This thread concerns a DUF5655 domain-containing protein from Candidatus Woesebacteria and a minibinder against it.

Target: MTVKINKQSSYPLDYHFRGERVNMKPLFDDLTTKLVKEIDFEYKIGKAYIGLIHTLVFAALRIQTSKIIVEFVARKQFKSPRINKVKHFQKQRWAYFVDIKESKDIDKGLIDWIKQSYE
Starting binder, the first working design: HNLGGYSIEVELLTRRGNFVQLMLSVFKGDEVLASRMAAYTIKPGMTLKQLAKLVKFDFDILIKDDSDEINKDEMSDDDLLKEIEKQLSEIL

Computed backbone of the complex, before any changes:
Amino acid sequence: MTVKINKQSSYPLDYHFRGERVNMKPLFDDLTTKLVKEIDFEYKIGKAYIGLIHTLVFAALRIQTSKIIVEFVARKQFKSPRINKVKHFQKQRWAYFVDIKESKDIDKGLIDWIKQSYE
Amino acid sequence: HNLGGYSIEVELLTRRGNFVQLMLSVFKGDEVLASRMAAYTIKPGMTLKQLAKLVKFDFDILIKDDSDEINKDEMSDDDLLKEIEKQLSEIL
Repeated sequence: MTVKINKQSSYPLDYHFRGERVNMKPLFDDLTTKLVKEIDFEYKIGKAYIGLIHTLVFAALRIQTSKIIVEFVARKQFKSPRINKVKHFQKQRWAYFVDIKESKDIDKGLIDWIKQSYE
Repeated sequence: HNLGGYSIEVELLTRRGNFVQLMLSVFKGDEVLASRMAAYTIKPGMTLKQLAKLVKFDFDILIKDDSDEINKDEMSDDDLLKEIEKQLSEIL
């Protein structure tokens, strides 16, 4: 199952997997497979990020050589040892940052966090 | 503009009326050192320079909090603001 690439993307998807970042492609594919089961979205691909868009960009991915950084937004303030960073986003919404390094990091909790940002 | 060996990017994610989503990024060469999503509501009468100051505030936080590899002393505050304003004018 494939996710559409949003027409406003300015970069191709494979740009984000150049060099040693190619090692993260299987993890990205696993994340995509799990997300499409629950969320209807497109990838909007920019220079610094792979955005998940449905009306608005509700989550973003930054591909690194040994991990993927997941950014999502929520109205609630969460505390979890998995959350590296929290930043105020707008009004009563907060941006959260979570690292994934392997497939077991893509659990129901992570998918639910991304899914609630979908709103 | 004196940004040291760094460059910045302000990318438009979504615009709906006066609501604007941006991706703010700091690069060294092709390497993204730090990035974040940000959102702003453009109020009636808000100038591009006023918006650029809001965006710069978020860049200052990004640079401070997201990477010890970014030496802020190498970036002129005035040049950073000018570059932000320039990039905003290109996407808005």

Everything below, structures and outcomes alike, is computed; nobody has measured binding in an assay.

### E11N, M23W and M37F

For the binder carrying E11N, M23W and M37F, association with the target is predicted to be strongly disfavored relative to the working design. In that design, binder Glu11 (strand 1) lies against target Lys47 and Tyr49, and its side chain hydrogen-bonds to the backbone of Lys47 and Ala48. Met23 (strand 2) touches Tyr49, and Met37 (strand 3) fills a patch at Ala59, Ala60 and Glu71. The mutant has no reliable predicted placement, so its contacts can't be compared. Losing Glu11's negative charge beside Lys47 may contribute, but the three mutations can't be separated. The working design stays.

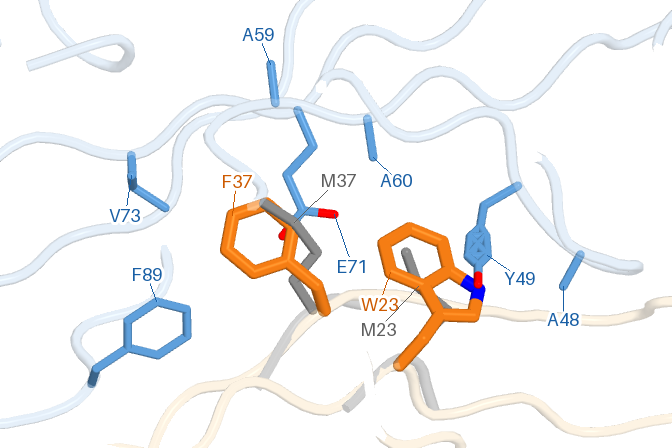
M37F and M23W in close-up, with the old side chains gray, the new ones orange, and target residues including Ala48, Tyr49, Ala59, Ala60 and Glu71 blue. The close-ups each come from a single predicted structure, whose polar contacts are dashed; the text follows the consensus of the predictions, so the two can differ.

### E9P and R16Y

Consider E9P together with R16Y, a pair predicted to worsen binding badly. Both sites are in the binder's first strand: Glu9 rests on target Lys47, and Arg16 covers Thr55 and Leu56. Again the model can't place the mutant with confidence. Proline can't donate a backbone hydrogen bond and often disrupts strands, so E9P is a plausible culprit, though R16Y came with it. Neither mutation is kept.

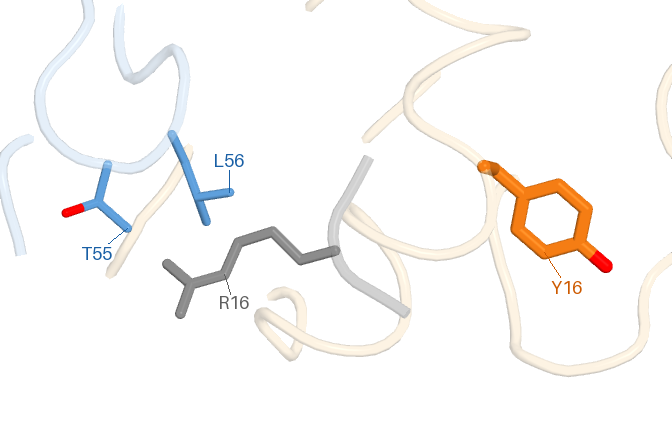
R16Y laid onto the earlier design's pose, near target Thr55 and Leu56.

### E11Q and S25Q

Introducing E11Q and S25Q into the binder lowers its predicted affinity for the target by a large margin. Gln11 keeps only slight contact with target Lys47 and Tyr49, and the side-chain hydrogen bonds Glu11 made to the backbone of Lys47 and Ala48 are gone. On strand 2, Gln25 gains one to the Ala48 backbone, where Ser25 made only marginal contact. Glutamine is close to glutamate in size but uncharged, so the missing charge near Lys47 may matter. The working design is unchanged.

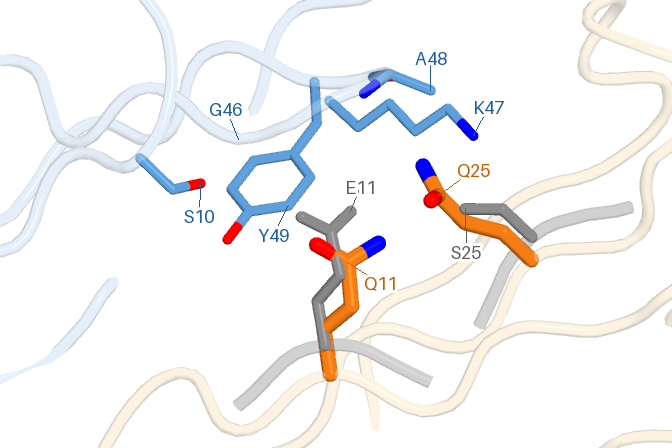
E11Q and S25Q beside target Lys47, Ala48 and Tyr49.

### A39S and D65S

It seems that the A39S, D65S mutant binds the target less strongly than the working design, as modelled. Ala39 (strand 3) sits against target Phe89; Ser39 instead makes a backbone hydrogen bond to Gln90. In helix 1, Asp65 has a salt bridge with Lys87, which Ser65 replaces with a hydrogen bond. Swapping a charged pair for a neutral contact probably costs something, but contacts elsewhere, including Gln21 on Leu56, disappear too. Both mutations are dropped.

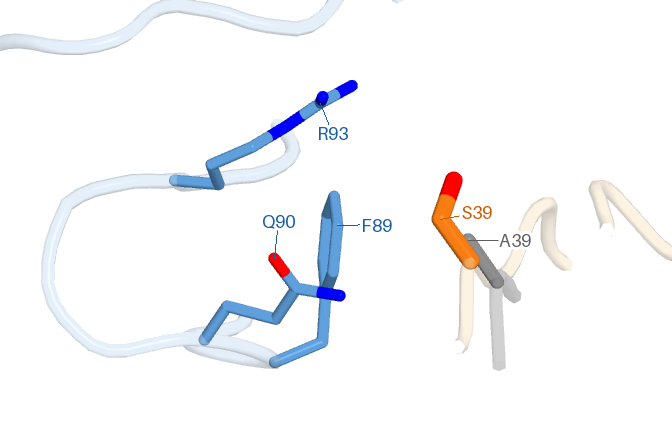
A39S near target Phe89, Gln90 and Arg93.

### E11L, S25A and D30E

Against the target, the E11L, S25A, D30E form is predicted to perform far worse than the working design. Glu11 has the Lys47 and Ala48 contacts described above, Ser25 grazes Ala48, and Asp30, in a loop, makes a backbone hydrogen bond to target Arg18. No trustworthy pose emerges for the mutant. Leucine can neither pair with Lys47 nor form Glu11's side-chain hydrogen bonds, a likely factor, though not an isolated one. The working design carries on as before.

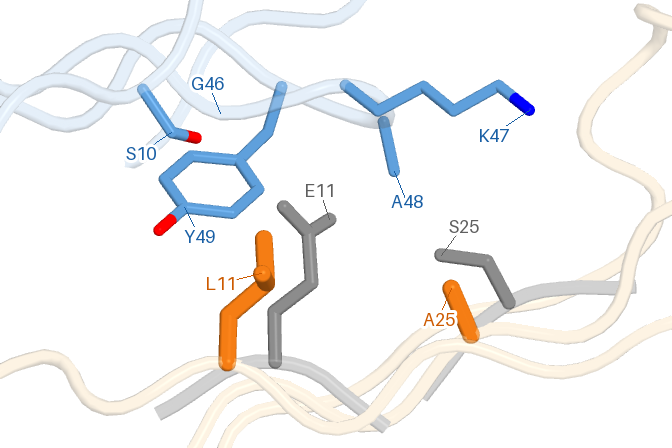
E11L and S25A beside target Lys47, Ala48 and Tyr49.

### Q21F and V32A

For the binder carrying Q21F and V32A, association with the target is predicted to be disfavored relative to the working design. Gln21 (strand 2) lies on target Leu56 and hydrogen-bonds through its side chain to the Val57 backbone. Phe21 covers Val57 and Phe89 but can't make that bond, which may be the price. Meanwhile Ala32 (strand 3) keeps Ala48 but loses Val32's contact with Arg62, so the blame is shared. Neither mutation goes forward.

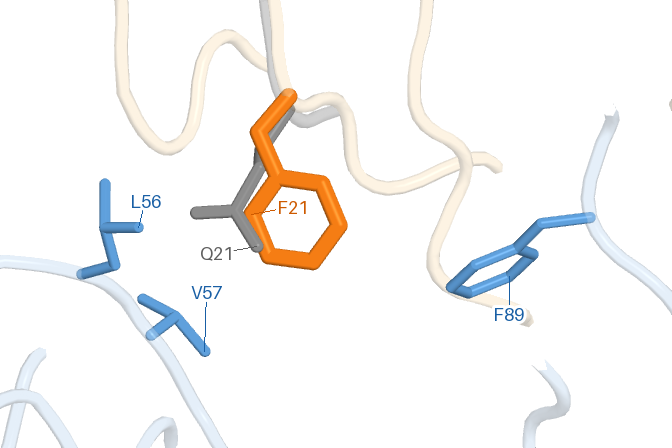
Q21F near target Leu56, Val57 and Phe89.

### L13F, F27L and A34I

Consider L13F, F27L and A34I, a set predicted to worsen binding severely. Leu13 (strand 1) makes a backbone hydrogen bond to target Lys44 and nestles against Tyr49 and Val57. Phe27 (strand 2) covers Lys47 and Ala48, while Ala34 (strand 3) only brushes Arg62. The mutant's pose is too uncertain to read. Added bulk at positions 13 and 34 might clash with a close fit, but that is a guess. The working design holds.

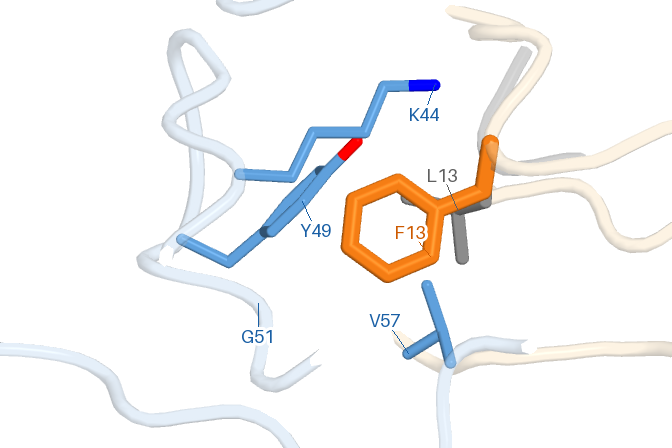
L13F near target Lys44, Tyr49 and Val57.

### R16K and D66N

Introducing R16K and D66N into the binder roughly keeps its predicted affinity for the target. Lys16 loses Arg16's contacts with target Thr55 and Leu56. In helix 1, Asp66 has salt bridges with Lys85 and Lys87; Asn66 retains just a hydrogen bond to Lys85. Those look like real losses, and the contacts don't explain why they cost so little. With no predicted gain, the mutations aren't carried forward.

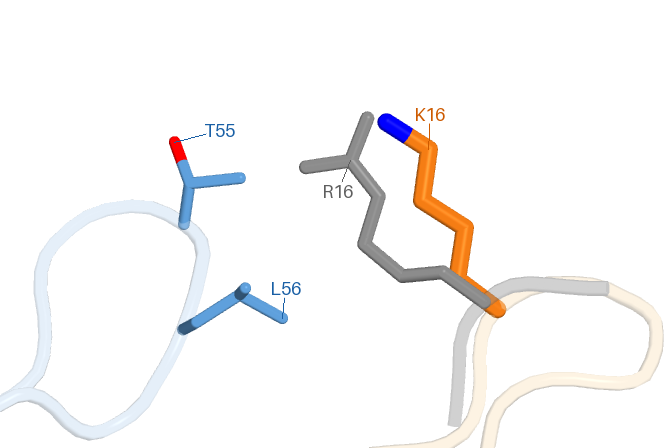
R16K near target Thr55 and Leu56.

### M23F and A38V

It seems that the M23F, A38V mutant binds the target more strongly than the working design, according to the prediction. Met23 touches only target Tyr49, whereas Phe23 reaches both Ala48 and Tyr49. Val38 (strand 3), like Ala38, makes only light contact with Phe89. Leu12 also gains a backbone hydrogen bond to Tyr49. An aromatic ring beside Tyr49 is a sensible match, though A38V may contribute. Both mutations now belong to the working design.

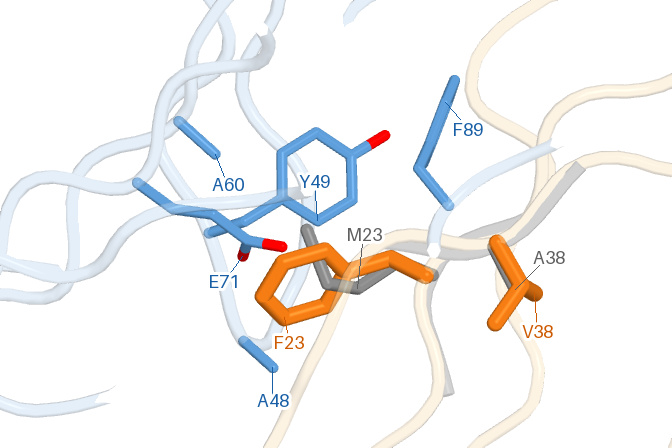
M23F and A38V near target Ala48, Tyr49 and Phe89.

### S35R, A39R and D66Y

Against the target, the S35R, A39R, D66Y form is predicted to perform far worse than the working design. Ser35 (strand 3) hydrogen-bonds to target Arg62, Ala39 sits on Phe89, and Asp66 pairs with Lys85 and Lys87. The mutant yields no dependable pose. The changes add two positive charges and remove a negative one on a binder facing several target lysines and arginines, so repulsion is a reasonable suspicion. All three are discarded.

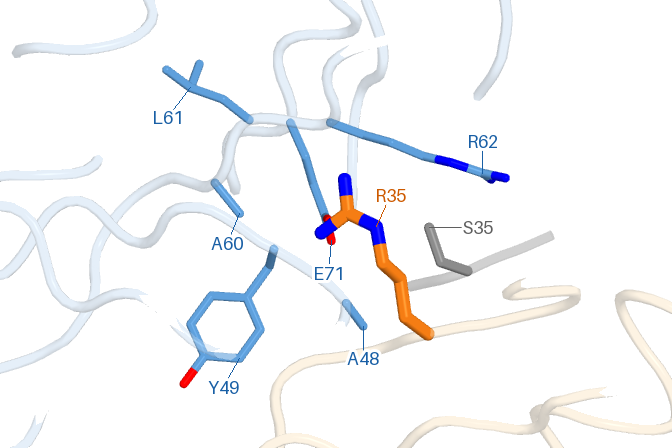
S35R near target Ala60, Arg62 and Glu71.

### Q21L and R36Q

For the binder carrying Q21L and R36Q, association with the target is predicted to be disfavored relative to the working design. Leu21 covers target Val57 and Phe89 but loses Gln21's side-chain hydrogen bond to the Val57 backbone, a plausible cost. Arg36 (strand 3) lies on Lys87 and bonds to the His88 backbone; Gln36 stays on Lys87 and hydrogen-bonds to it instead. Leu12's backbone bond to Tyr49 also goes. The working design remains as it was.

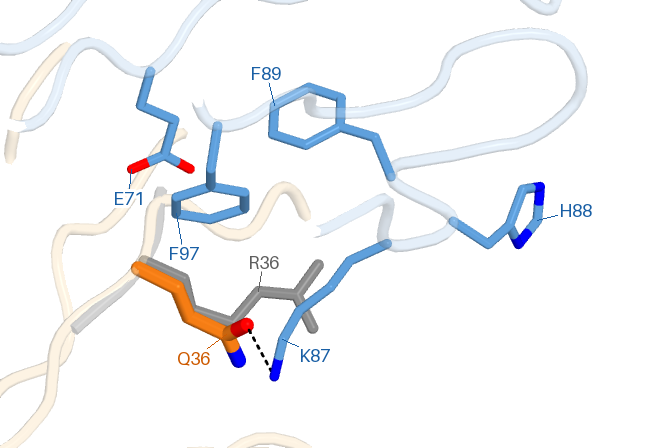
R36Q near target Lys87, His88 and Phe89.

### S25K and S35E

Consider S25K with S35E, predicted to worsen binding by a wide margin. Ser25 barely meets target Ala48, and Ser35 hydrogen-bonds to Arg62. The model settles on no clear pose for the mutant. Glu35 would put a negative charge near Arg62, which sounds attractive, so simple charge matching doesn't explain the result. Neither mutation is retained.

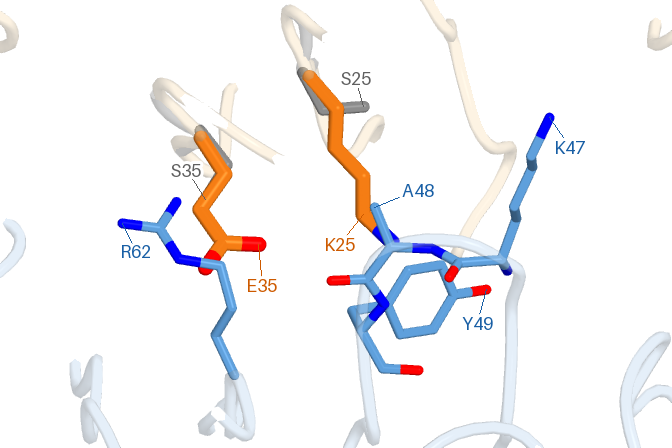
S35E and S25K laid onto the earlier design's pose, near target Lys47, Ala48 and Arg62.

### L13Q, Q21I and R36Y

Introducing L13Q, Q21I and R36Y into the binder greatly lowers its predicted affinity for the target. Gln13 still touches target Tyr49 and Val57 and adds a hydrogen bond to Tyr49, but Leu13's backbone bond to Lys44 is lost. Ile21 has no lasting contact, while Tyr36 covers Lys87, Phe89 and Phe97. Glu9 also lets go of Lys47. Polar Gln13 probably suits this apolar pocket less well than leucine, but the mutations aren't separable. The working design stands.

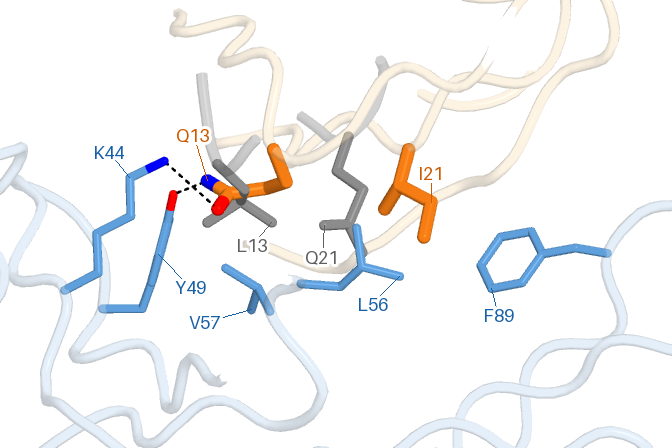
L13Q and Q21I near target Lys44, Tyr49, Leu56 and Val57.

### E9L, L12I and L13F

It seems that the E9L, L12I, L13F mutant binds the target less strongly than the working design, in the model's estimate. Leu9 still rests on target Lys47 but lacks Glu9's salt bridge. Ile12 nearly loses Leu12's backbone hydrogen bonds to Lys44 and Tyr49, while Phe13 keeps all of Leu13's listed contacts. The weakened strand pairing at position 12 may be what hurts. None of the three is adopted.

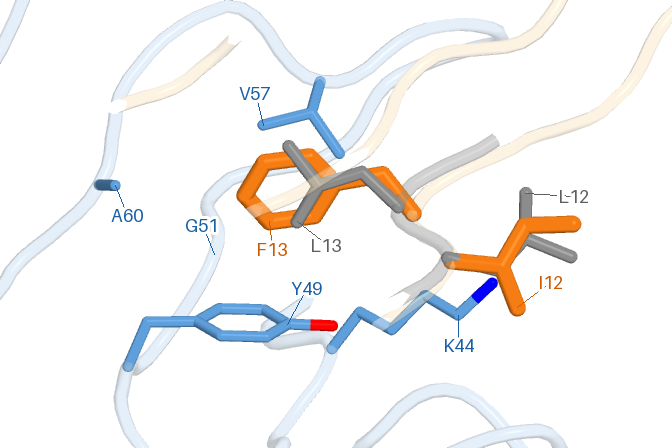
L13F and L12I near target Lys44, Tyr49 and Val57.

### T14V and R36G

Against the target, the T14V, R36G form is predicted to perform better than the working design. Val14 (strand 1) stays on target Leu56, offering it a more apolar surface than threonine. Gly36 gives up Arg36's contacts with Lys87 and His88. Nearby, Ser35 gains a backbone hydrogen bond to Lys87, Val38 settles on Phe89, and Leu54 makes a backbone bond to Gln90. Glycine's small size may let these neighbors come closer. Both mutations join the working design.

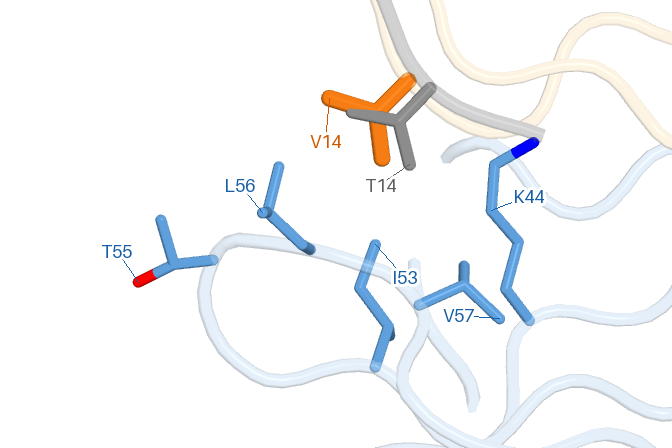
T14V near target Ile53, Thr55, Leu56 and Val57.

### F27M and D30E

For the binder carrying F27M and D30E, association with the target is predicted to be about on par with the working design. Met27 loses Phe27's steady contact with target Lys47 and Ala48. Glu30 only skims Arg18 and Arg21, where Asp30 has a salt bridge with Arg18. The contacts would suggest a penalty, and nothing listed accounts for its absence. The mutations aren't carried forward.

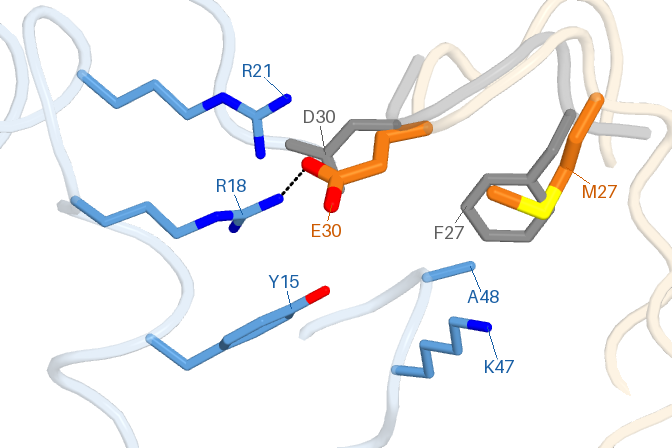
D30E and F27M near target Arg18, Arg21, Lys47 and Ala48.

### E9V, D65E and K82E

Consider E9V, D65E and K82E, which together are predicted to improve binding. Val9 abandons Glu9's salt bridge and contact with target Lys47. Glu65 keeps Asp65's contact with Lys87 and gains a backbone hydrogen bond to Lys85. Residue 82, in helix 2, touches nothing on the target before or after. Exchanging lysine for glutamate there may still help through long-range attraction to a lysine-rich target, but no single mutation can claim the gain. All three enter the working design.

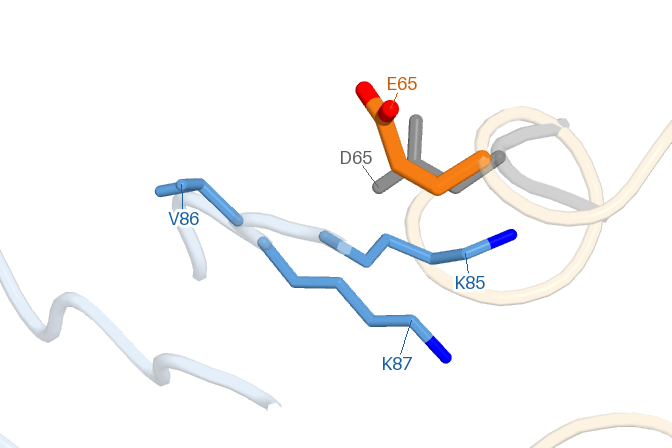
D65E near target Lys85, Val86 and Lys87.

### M37Y and E65D

Introducing M37Y and E65D into the binder lowers its predicted affinity for the target. Tyr37 keeps Met37's contacts and adds more, including Phe58, Val73 and Arg93, with a side-chain hydrogen bond to the Phe58 backbone. Asp65 loses Glu65's backbone bond to Lys85, and backbone bonds from Leu12 and Val32 vanish too. A bulky, rigid ring may fit worse than flexible methionine despite the longer contact list. The working design is left alone.

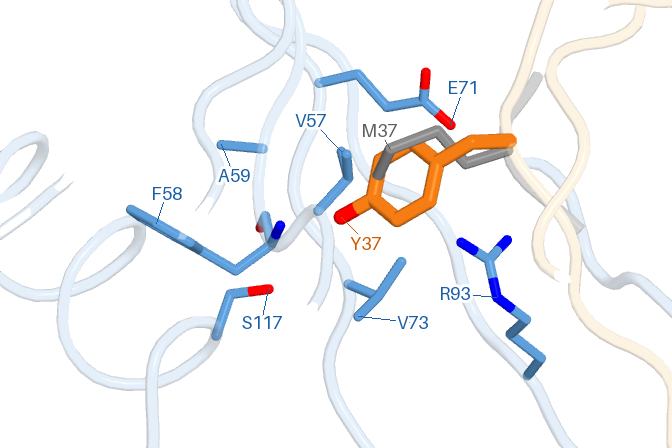
M37Y near target Phe58, Ala59, Glu71, Val73 and Arg93.

### The final design and what this target wants

The overall best is the design carrying E9V, T14V, M23F, R36G, A38V, D65E and K82E, predicted to be far better than the start.

Final binder: HNLGGYSIVVELLVRRGNFVQLFLSVFKGDEVLASGMVAYTIKPGMTLKQLAKLVKFDFDILIKEDSDEINKDEMSDDDLLEEIEKQLSEIL

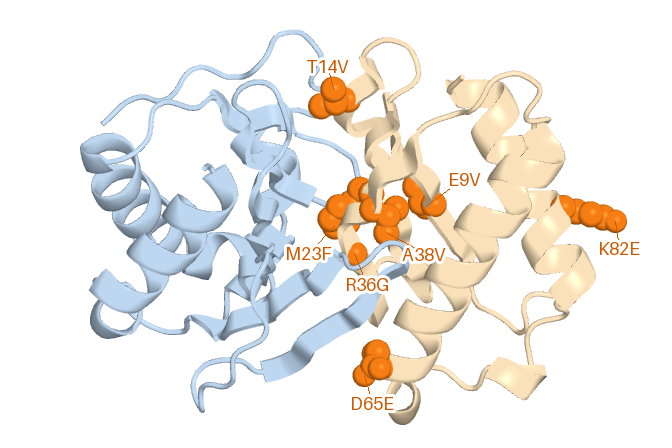
The whole final complex, with the target pale blue, the binder pale orange, and side chains that differ from the start shown as orange spheres.

The predictions favor a binder that pairs its strands with the target's and backs them with a negatively charged helix. In strand 1, keep Glu11 by target Lys47: Asn, Gln and Leu all appear in much weaker mutants, though never alone. Keep Leu13 between Tyr49 and Val57, since neither Phe nor Gln appears in a successful mutant. Val14 suits Leu56.

In strand 2, Gln21 seems worth keeping for its side-chain bond to the Val57 backbone; Phe, Leu and Ile all come with losses. Phe23 looks good against Ala48 and Tyr49, whereas Trp appears only in a failed triple mutant. In strand 3, Met37 is favored over Phe or Tyr, Ser35 over Arg or Glu, and a small Ala39 over Ser or Arg. Gly36 arrives with a gain, while Gln and Tyr there do not.

In helix 1, acidic residues at 65 and 66 face Lys85 and Lys87, with Glu65 the better-supported choice. Asp66 is less certain, because D66N with R16K costs almost nothing. Position 9 tolerates losing its charge in one combination, but proline there is a risk. Above all, avoid extra positive charge facing the target's lysines and arginines, and don't trust a longer contact list by itself: M37Y, paired with E65D, has one and is still predicted to bind less well.